Researcher: The target is an archaeal YgiT-type zinc finger protein, or possibly one domain of it.

Target sequence: MAMPILPSIGIETLKKGETEITFTVLHCAACAEETTREYKEGDIVFMVVDETCKKCGKALVVKQIYVDIIKKEKSKPSKEKKAKK

Starting minibinder: GRSVEDVIAEHERRYRGSAAAVHVRIFARVLRRFAGELSAETAREMMERYVEANADNPRDDARTRRVQERNIRRWIRRVIERRRRQ

In silico complex, binder last:
């Protein structure tokens, strides 16, 4: 049986000066606040994490995980999203 | 009742042409591998939660898809494990 030839043709090696960073978006169900941070080992969508909402103190839930390619001058999302109640 | 494939087809039809269609496609690719381990009802609930959570993320690139598929697989396994304990 042949292993599937990965259609990784769309995933080339990174260009020089680029880095791949995985981000985790955390969500507070009570306040609808969102915070984005770098992915941490063990993050799984919809998992409750031990980090808390800075507004209400309730535990946060992982909402999304995504990848961005960043030039090496920086590595973080440019701003947090703020949601209304 | 209904099958996992019926849930997938329903959501592919519902979200065709919208930004959410990519998330239906990503989730469906993973979900099919677990069709014998999830009820159609559970599969629907999970797909709708995933699509809603990612509605504001238009990313459809190979790197993000791989990370999302891996993470979806882990989530499905946790749900299956939790249901087996109940």
């Amino acid at each position: 049986m042949a292993m599937p030839i990965l259609p990784s043709i769309g995933i080339e090696t990174l260009k020089k000066g680029e880095t791949e960073i995985t981000f985790t978006v955390l969500h507070c169900a009570a306040c609808a606040e969102e915070t984005t941070r770098e992915y941490k080992e063990g993050d799984i969508v919809f998992m409750v994490v031990d980090e808390t909402c800075k507004k209400c103190g309730k535990a946060l839930v992982v909402k999304q995980i995504y990848v961005d390619i960043i030039k090496k001058e920086k590595s973080k999302p440019s701003k947090e999203k703020k949601a209304k109640k | 009742g209904r099958s996992v494939e019926d849930v997938i087809a329903e959501h592919e039809r519902r979200y065709r042409g919208s930004a959410a269609a990519v998330h239906v496609r990503i989730f469906a690719r993973v979900l099919r591998r677990f069709a014998g381990e999830l009820s159609a009802e559970t599969a629907r609930e999970m797909m709708e939660r995933y699509v809603e959570a990612n509605a504001d993320n238009p990313r459809d690139d190979a790197r993000t898809r791989r990370v999302q598929e891996r993470n979806i697989r882990r989530w499905i396994r946790r749900v299956i494990e939790r249901r087996r304990r109940q």

Modeller: All structures and binding effects here are computed rather than measured, so they may be mistaken.

Researcher: For the R66E variant, in which direction does predicted binding move?

Modeller: Downward. Position 66, in the binder's fourth helix, has no steady target contact as arginine or glutamate. Binder Arg63 loses its hydrogen bond to the backbone of target Glu12, so reversing the charge may act indirectly. The starting design remains the incumbent.

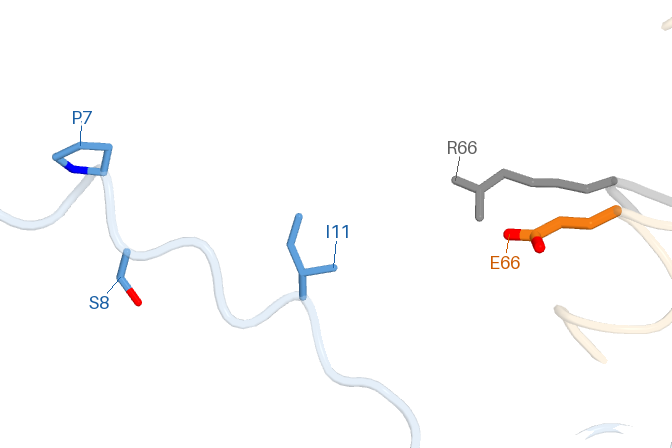
R66E near target Pro7, Ser8 and Ile11, with the old side chain gray, the new one orange and target residues blue. Throughout, dashed lines are the polar contacts of just the one model drawn; only those that persist from model to model count as bonds in the text.

Researcher: Would the binder bind better or worse after R66T?

Modeller: Worse, in the prediction, so Arg66 stays. Threonine makes no steady contact either. Binder Asp56 loses a hydrogen bond to target Gln64, and binder Asn71 loses contact with target Asp43 and Ile44. Both replacements remove a positive charge and suit a helix less well, though the cause is uncertain.

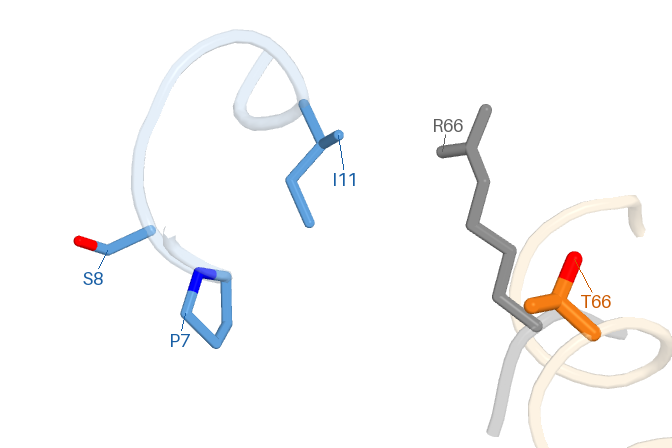
R66T near target Pro7, Ser8 and Ile11.

Researcher: Does R74M strengthen the binder's hold on the target?

Modeller: Yes, it strengthens predicted binding and becomes the incumbent. In the fourth helix, arginine hydrogen-bonds to target Tyr39 and rests against Ile44, both loop residues. Methionine keeps only the Ile44 contact, and binder Arg63 loses its bond to target Glu12. An uncharged, greasy partner for isoleucine apparently outweighs those losses.

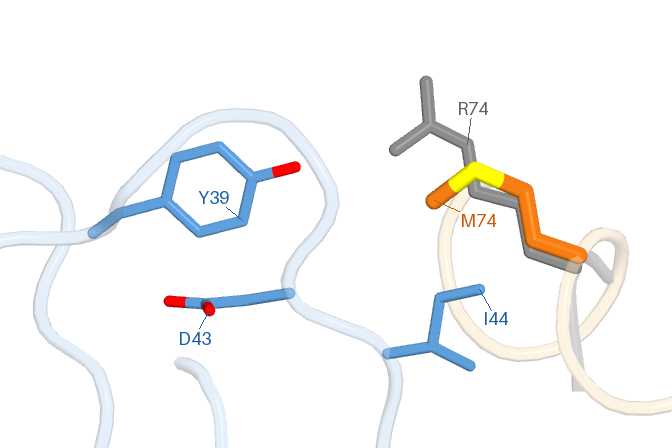
R74M with target Tyr39, Asp43 and Ile44.

Researcher: What does R59K do to affinity?

Modeller: It is predicted to raise it, and lysine is carried forward. Arginine, in the binder loop before the fourth helix, lies against target Tyr66 and forms a salt bridge with Asp68. Lysine merely grazes target Val67, and binder Thr64 loses its contacts with that strand. However, binder Asn71 gains a hydrogen bond to target Ile65's backbone, and binder Asp56 is no longer close to the like charge of target Glu34. These mixed shifts leave the gain unexplained.

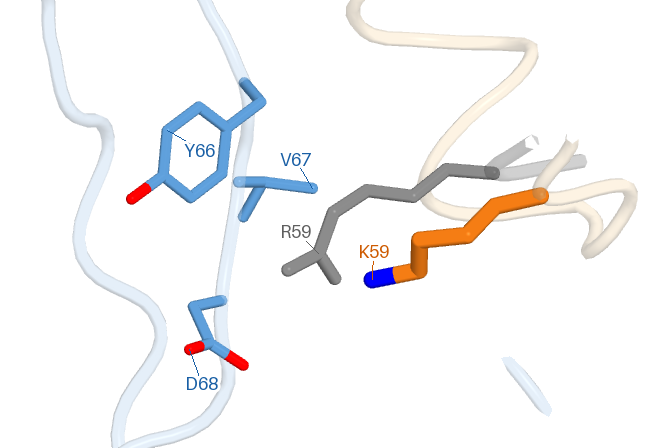
R59K with target Tyr66, Val67 and Asp68.

Researcher: Which way does binding go with A53V?

Modeller: Sharply downward in the prediction, so alanine stays. From the third helix, it nestles against target Phe46, whereas the valine variant cannot be placed on the target with confidence. There is probably too little room for a branched side chain.

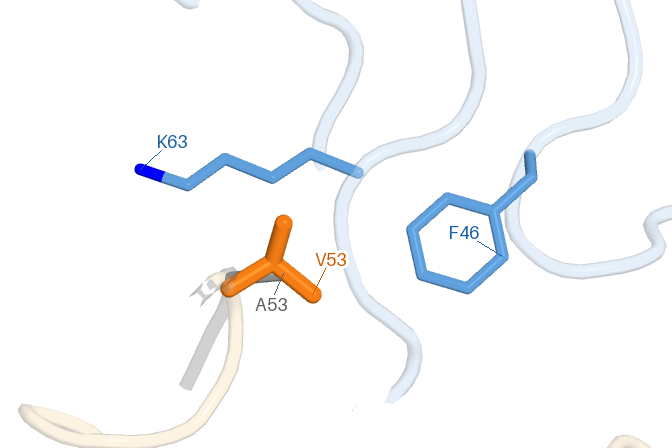
A53V with target Phe46 and Lys63.

Researcher: Is binding better or worse after K59Q?

Modeller: Much worse, as modelled, and lysine is retained. Both side chains only brush target Val67, but the binder shifts. Its Tyr50 and Thr64 regain contacts, while its Asn71 loses the bond to target Ile65 and its Arg78 leaves target Met47. Positive charge may matter here, perhaps because target Asp68 is nearby.

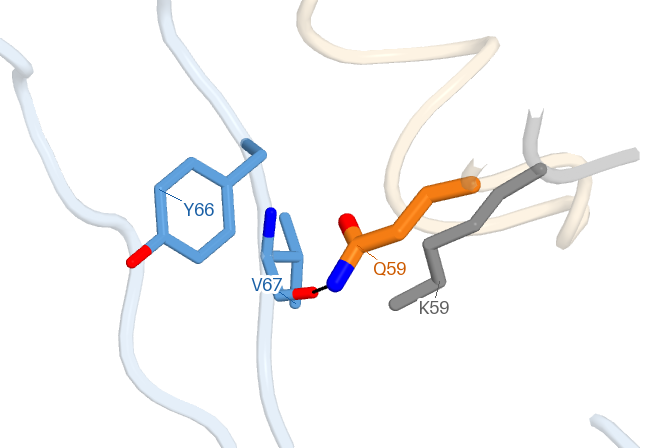
K59Q with target Tyr66 and Val67.

Researcher: Does N54Y tighten the hold?

Modeller: No, predicted binding stays roughly where it is, and the incumbent stands. Binder Asn54 hardly reaches target Gln64 from the third helix. Tyrosine lies against target Val45 and Gln64 and hydrogen-bonds to the Ile65 backbone. Binder Gln68 and Asn71 lose their bonds to that same residue, so it seems to be an even trade.

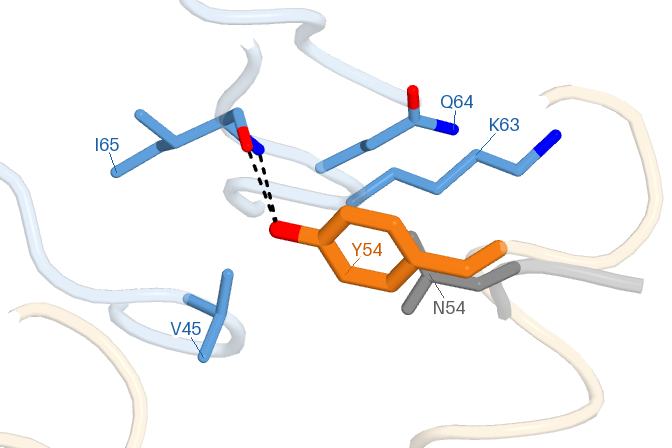
N54Y with target Val45, Gln64 and Ile65.

Researcher: How does R63M affect affinity?

Modeller: It greatly reduces predicted affinity, so Arg63 stays in the fourth helix. Methionine preserves the packing against target strand residues Glu20, Val67 and Ile69, but cannot form arginine's salt bridge with Glu20. Binder Asn71 also loses its bond to target Ile65. The charge pair likely supplies something that packing alone cannot.

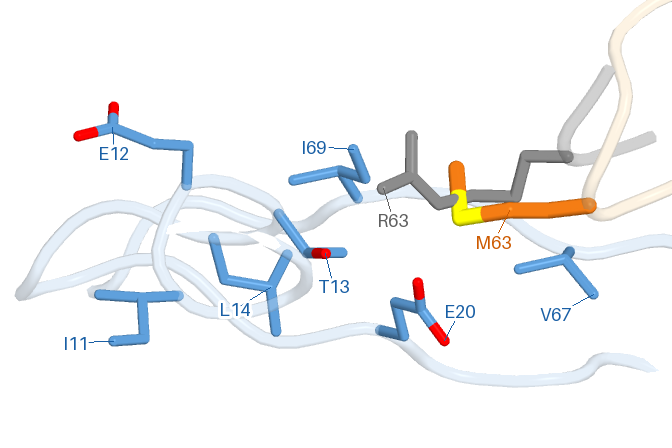
R63M with target Glu20, Val67 and Ile69.

Researcher: In which direction does M74V move binding?

Modeller: Neither way appreciably, by prediction, and methionine remains. Valine sits against target Ile44 just as methionine does. This suggests that the spot wants a nonpolar partner without being particular about its length.

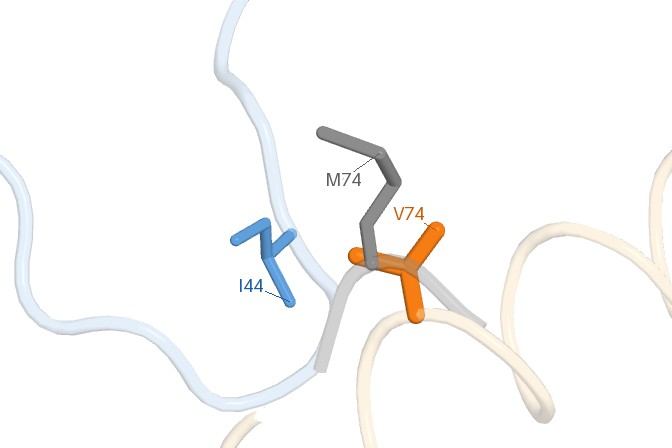
M74V with target Ile44.

Researcher: Does the binder fare better or worse with Y50K?

Modeller: Far worse, according to the model, so tyrosine stays. Either residue makes only glancing contact with target Phe46, yet with lysine the binder shifts and its Asn71 loses the bond to target Ile65. The ring may help seat the third helix, though so light a contact hardly explains the drop.

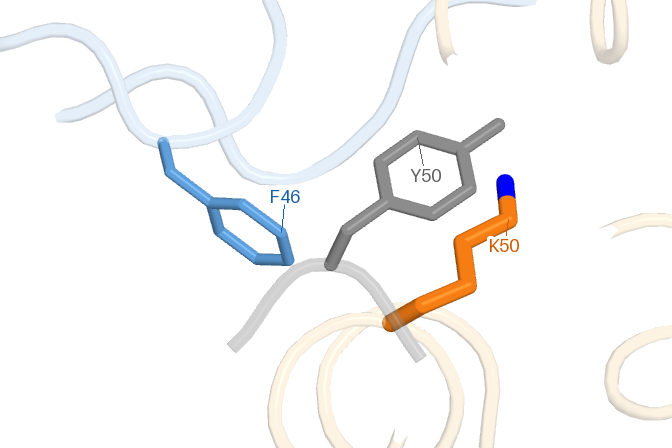
Y50K with target Phe46.

Researcher: Does D61N strengthen the hold?

Modeller: Yes, predicted binding strengthens, making this the incumbent. Aspartate, in the binder's loop, has no steady target contact, while asparagine hydrogen-bonds to the backbone of target Val67. Its amide can donate a hydrogen bond, which a charged aspartate cannot, and that plausibly explains the gain. Binder Tyr50 and Lys59 also settle against target Phe46 and Tyr66 respectively, although binder Asn71 loses its bond to target Ile65.

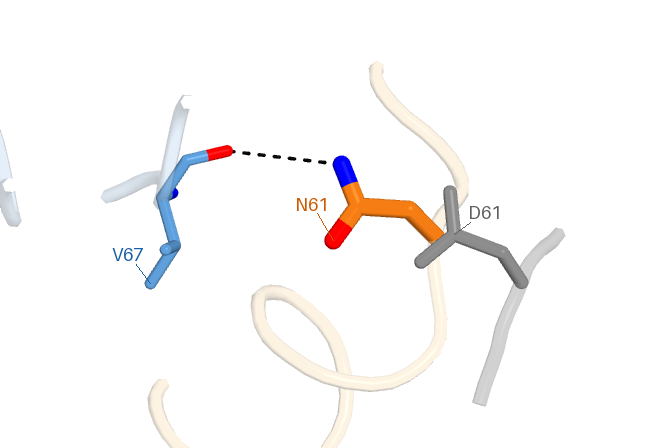
D61N with target Val67.

Researcher: What happens to affinity with N57V?

Modeller: Predicted affinity holds about level, and the change is not kept. Asparagine, in the same loop, skims target Gln64, while valine presses against both Gln64 and Tyr66. Extra contact on this strand apparently brings no net benefit here.

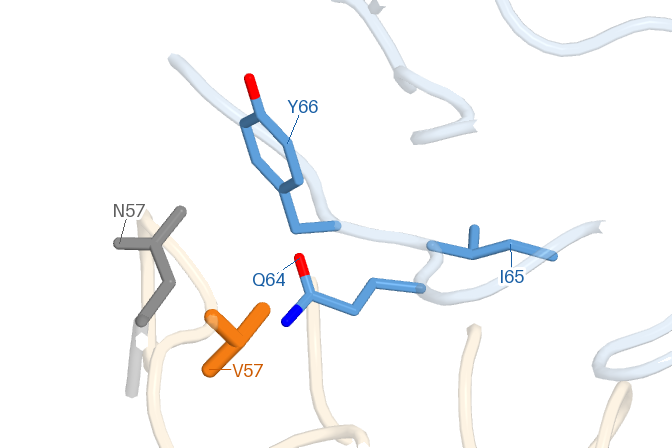
N57V with target Gln64 and Tyr66.

Researcher: And the direction for K59R?

Modeller: No real movement is predicted, so lysine stays. Both residues lie against target Tyr66, and arginine restores the salt bridge with Asp68. Lysine's earlier advantage does not recur now that binder Asn61 is present. Positive charge seems to count for more than that particular bridge.

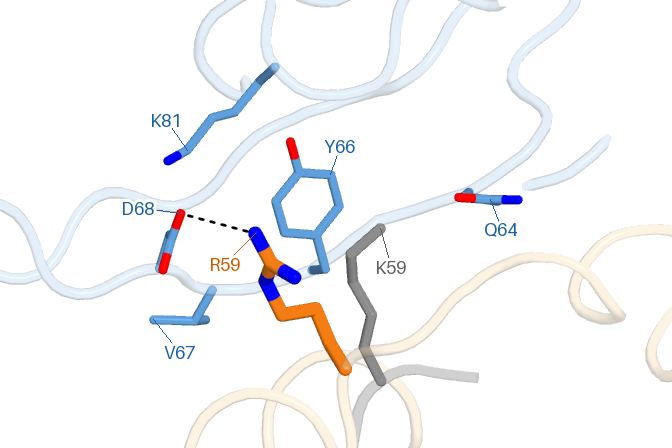
K59R with target Tyr66 and Asp68.

Researcher: Is the binder better or worse with E81A?

Modeller: Neither; predicted binding is similar, and the incumbent stands. Late in the fourth helix, neither glutamate nor alanine makes steady target contact. Binder Arg63 loses its packing against target Leu14, at no evident cost.

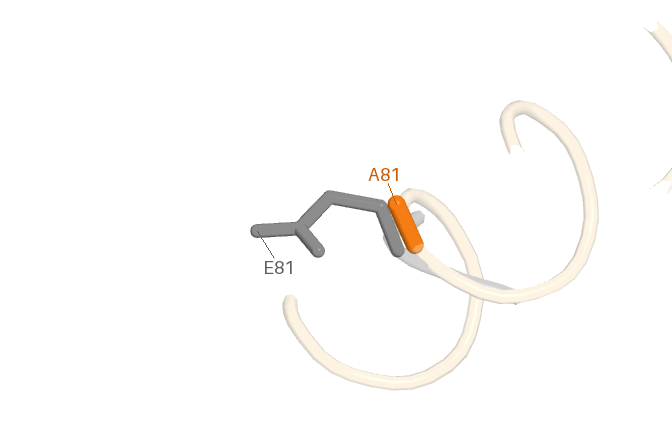
E81A, with no target residue near enough to be drawn.

Researcher: Does N71G give a firmer hold?

Modeller: No, predicted binding gets much weaker, so asparagine stays. From the fourth helix, it hydrogen-bonds to the backbones of target Asp43 and Val45 and fits against Ile44 and Ile65. With glycine, no reliable bound arrangement emerges. Removing the side chain probably costs an anchor, and glycine may also loosen the helix.

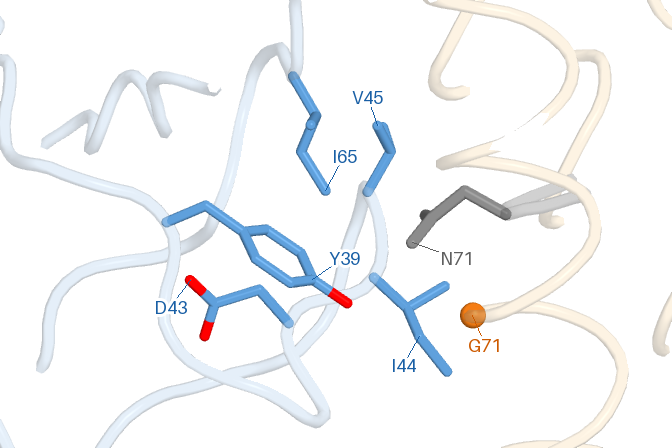
N71G with target Asp43, Ile44, Val45 and Ile65.

Researcher: What does W75Y do to affinity?

Modeller: It leaves predicted affinity about the same, and tryptophan is retained. Either ring covers target Val45 and Phe46 from the fourth helix, although binder Arg78 loses touch with target Met47. This hydrophobic loop seems to accept either aromatic.

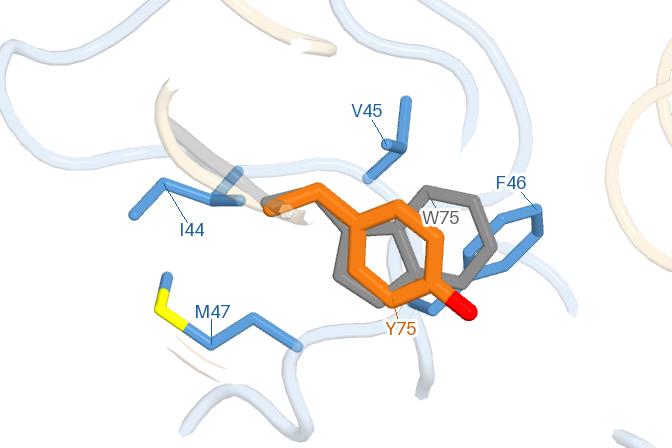
W75Y with target Val45 and Phe46.

Researcher: Which way does N71W take binding?

Modeller: Steeply downward in the model, so Asn71 remains. Tryptophan touches target Ile44, Val45, Phe46 and Ile65, but forfeits the backbone hydrogen bonds to Asp43 and Val45. Binder Tyr50 also loses its packing on target Phe46, and binder Gln68 its bond to target Ile65. Together with glycine, this suggests that precise polar bonds matter more here than bulk.

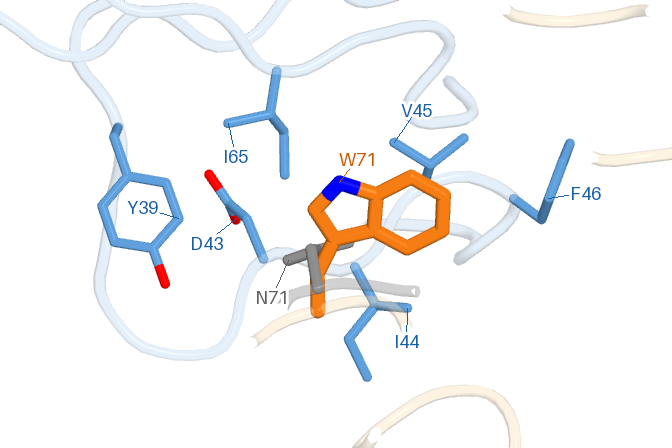
N71W with target Asp43, Ile44, Val45, Phe46 and Ile65.

Researcher: Would binding be better or worse after N61L?

Modeller: Much worse, the prediction says, and asparagine stays. Leucine is similar in size but loses the hydrogen bond to target Val67's backbone and finds no steady contact. As with aspartate, the missing side-chain donor is the likely reason.

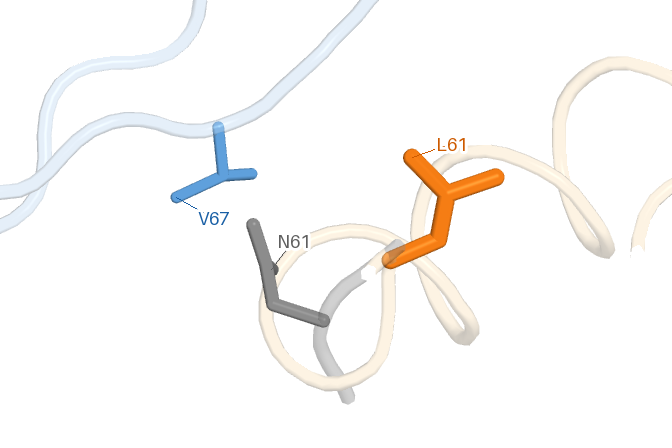
N61L with target Val67.

Researcher: Does R78H strengthen the hold?

Modeller: No, predicted binding is about unchanged, and arginine is kept. From the fourth helix, it spans target Ile44 and Met47, while the shorter histidine reaches only Met47. Its Ile44 contact looks dispensable, perhaps because binder Asn71 and Met74 also pack there.

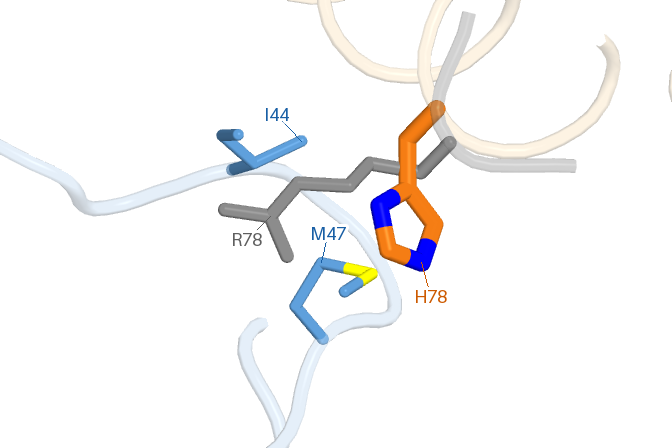
R78H with target Ile44 and Met47.

Researcher: Which design is best overall?

Modeller: The one carrying R74M, R59K and D61N. It has a confidently modelled interface and is predicted to bind far better than the starting design.

Final sequence: GRSVEDVIAEHERRYRGSAAAVHVRIFARVLRRFAGELSAETAREMMERYVEANADNPKDNARTRRVQERNIRMWIRRVIERRRRQ

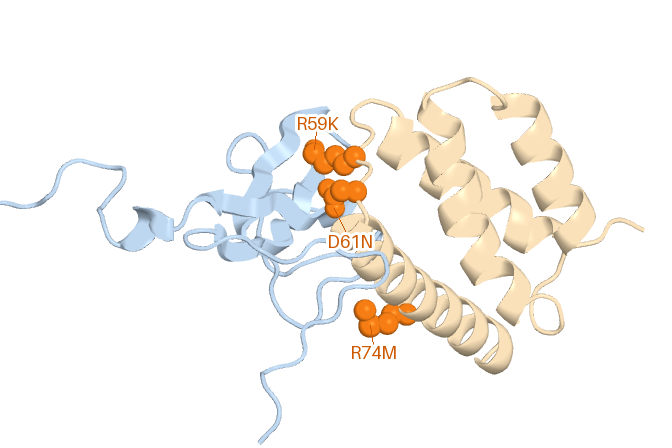
The final complex, with the target pale blue, the binder pale orange and side chains that differ from the start as orange spheres.

Researcher: What does this target want from a binder?

Modeller: The predictions favor amide side chains that hydrogen-bond to its backbone: binder Asn71 to target Asp43 and Val45, and binder Asn61 to target Val67. They also favor binder Arg63 paired with target Glu20, a positive residue at binder position 59, and arginine at 66, which touches target Ile11 in the final design.

Against the target's hydrophobic loop, they favor a small alanine at binder position 53 and tyrosine at 50 beside Phe46, an aromatic at 75 over Val45 and Phe46, and a nonpolar residue at 74 on Ile44. Binder positions 54, 57, 78 and 81 tolerate the changes tried, without predicted gain.

They argue against crowding binder position 53, putting lysine at 50, removing the positive charge at 59, 63 or 66, and giving up the backbone hydrogen bonds at 61 or 71, even for more hydrophobic contact.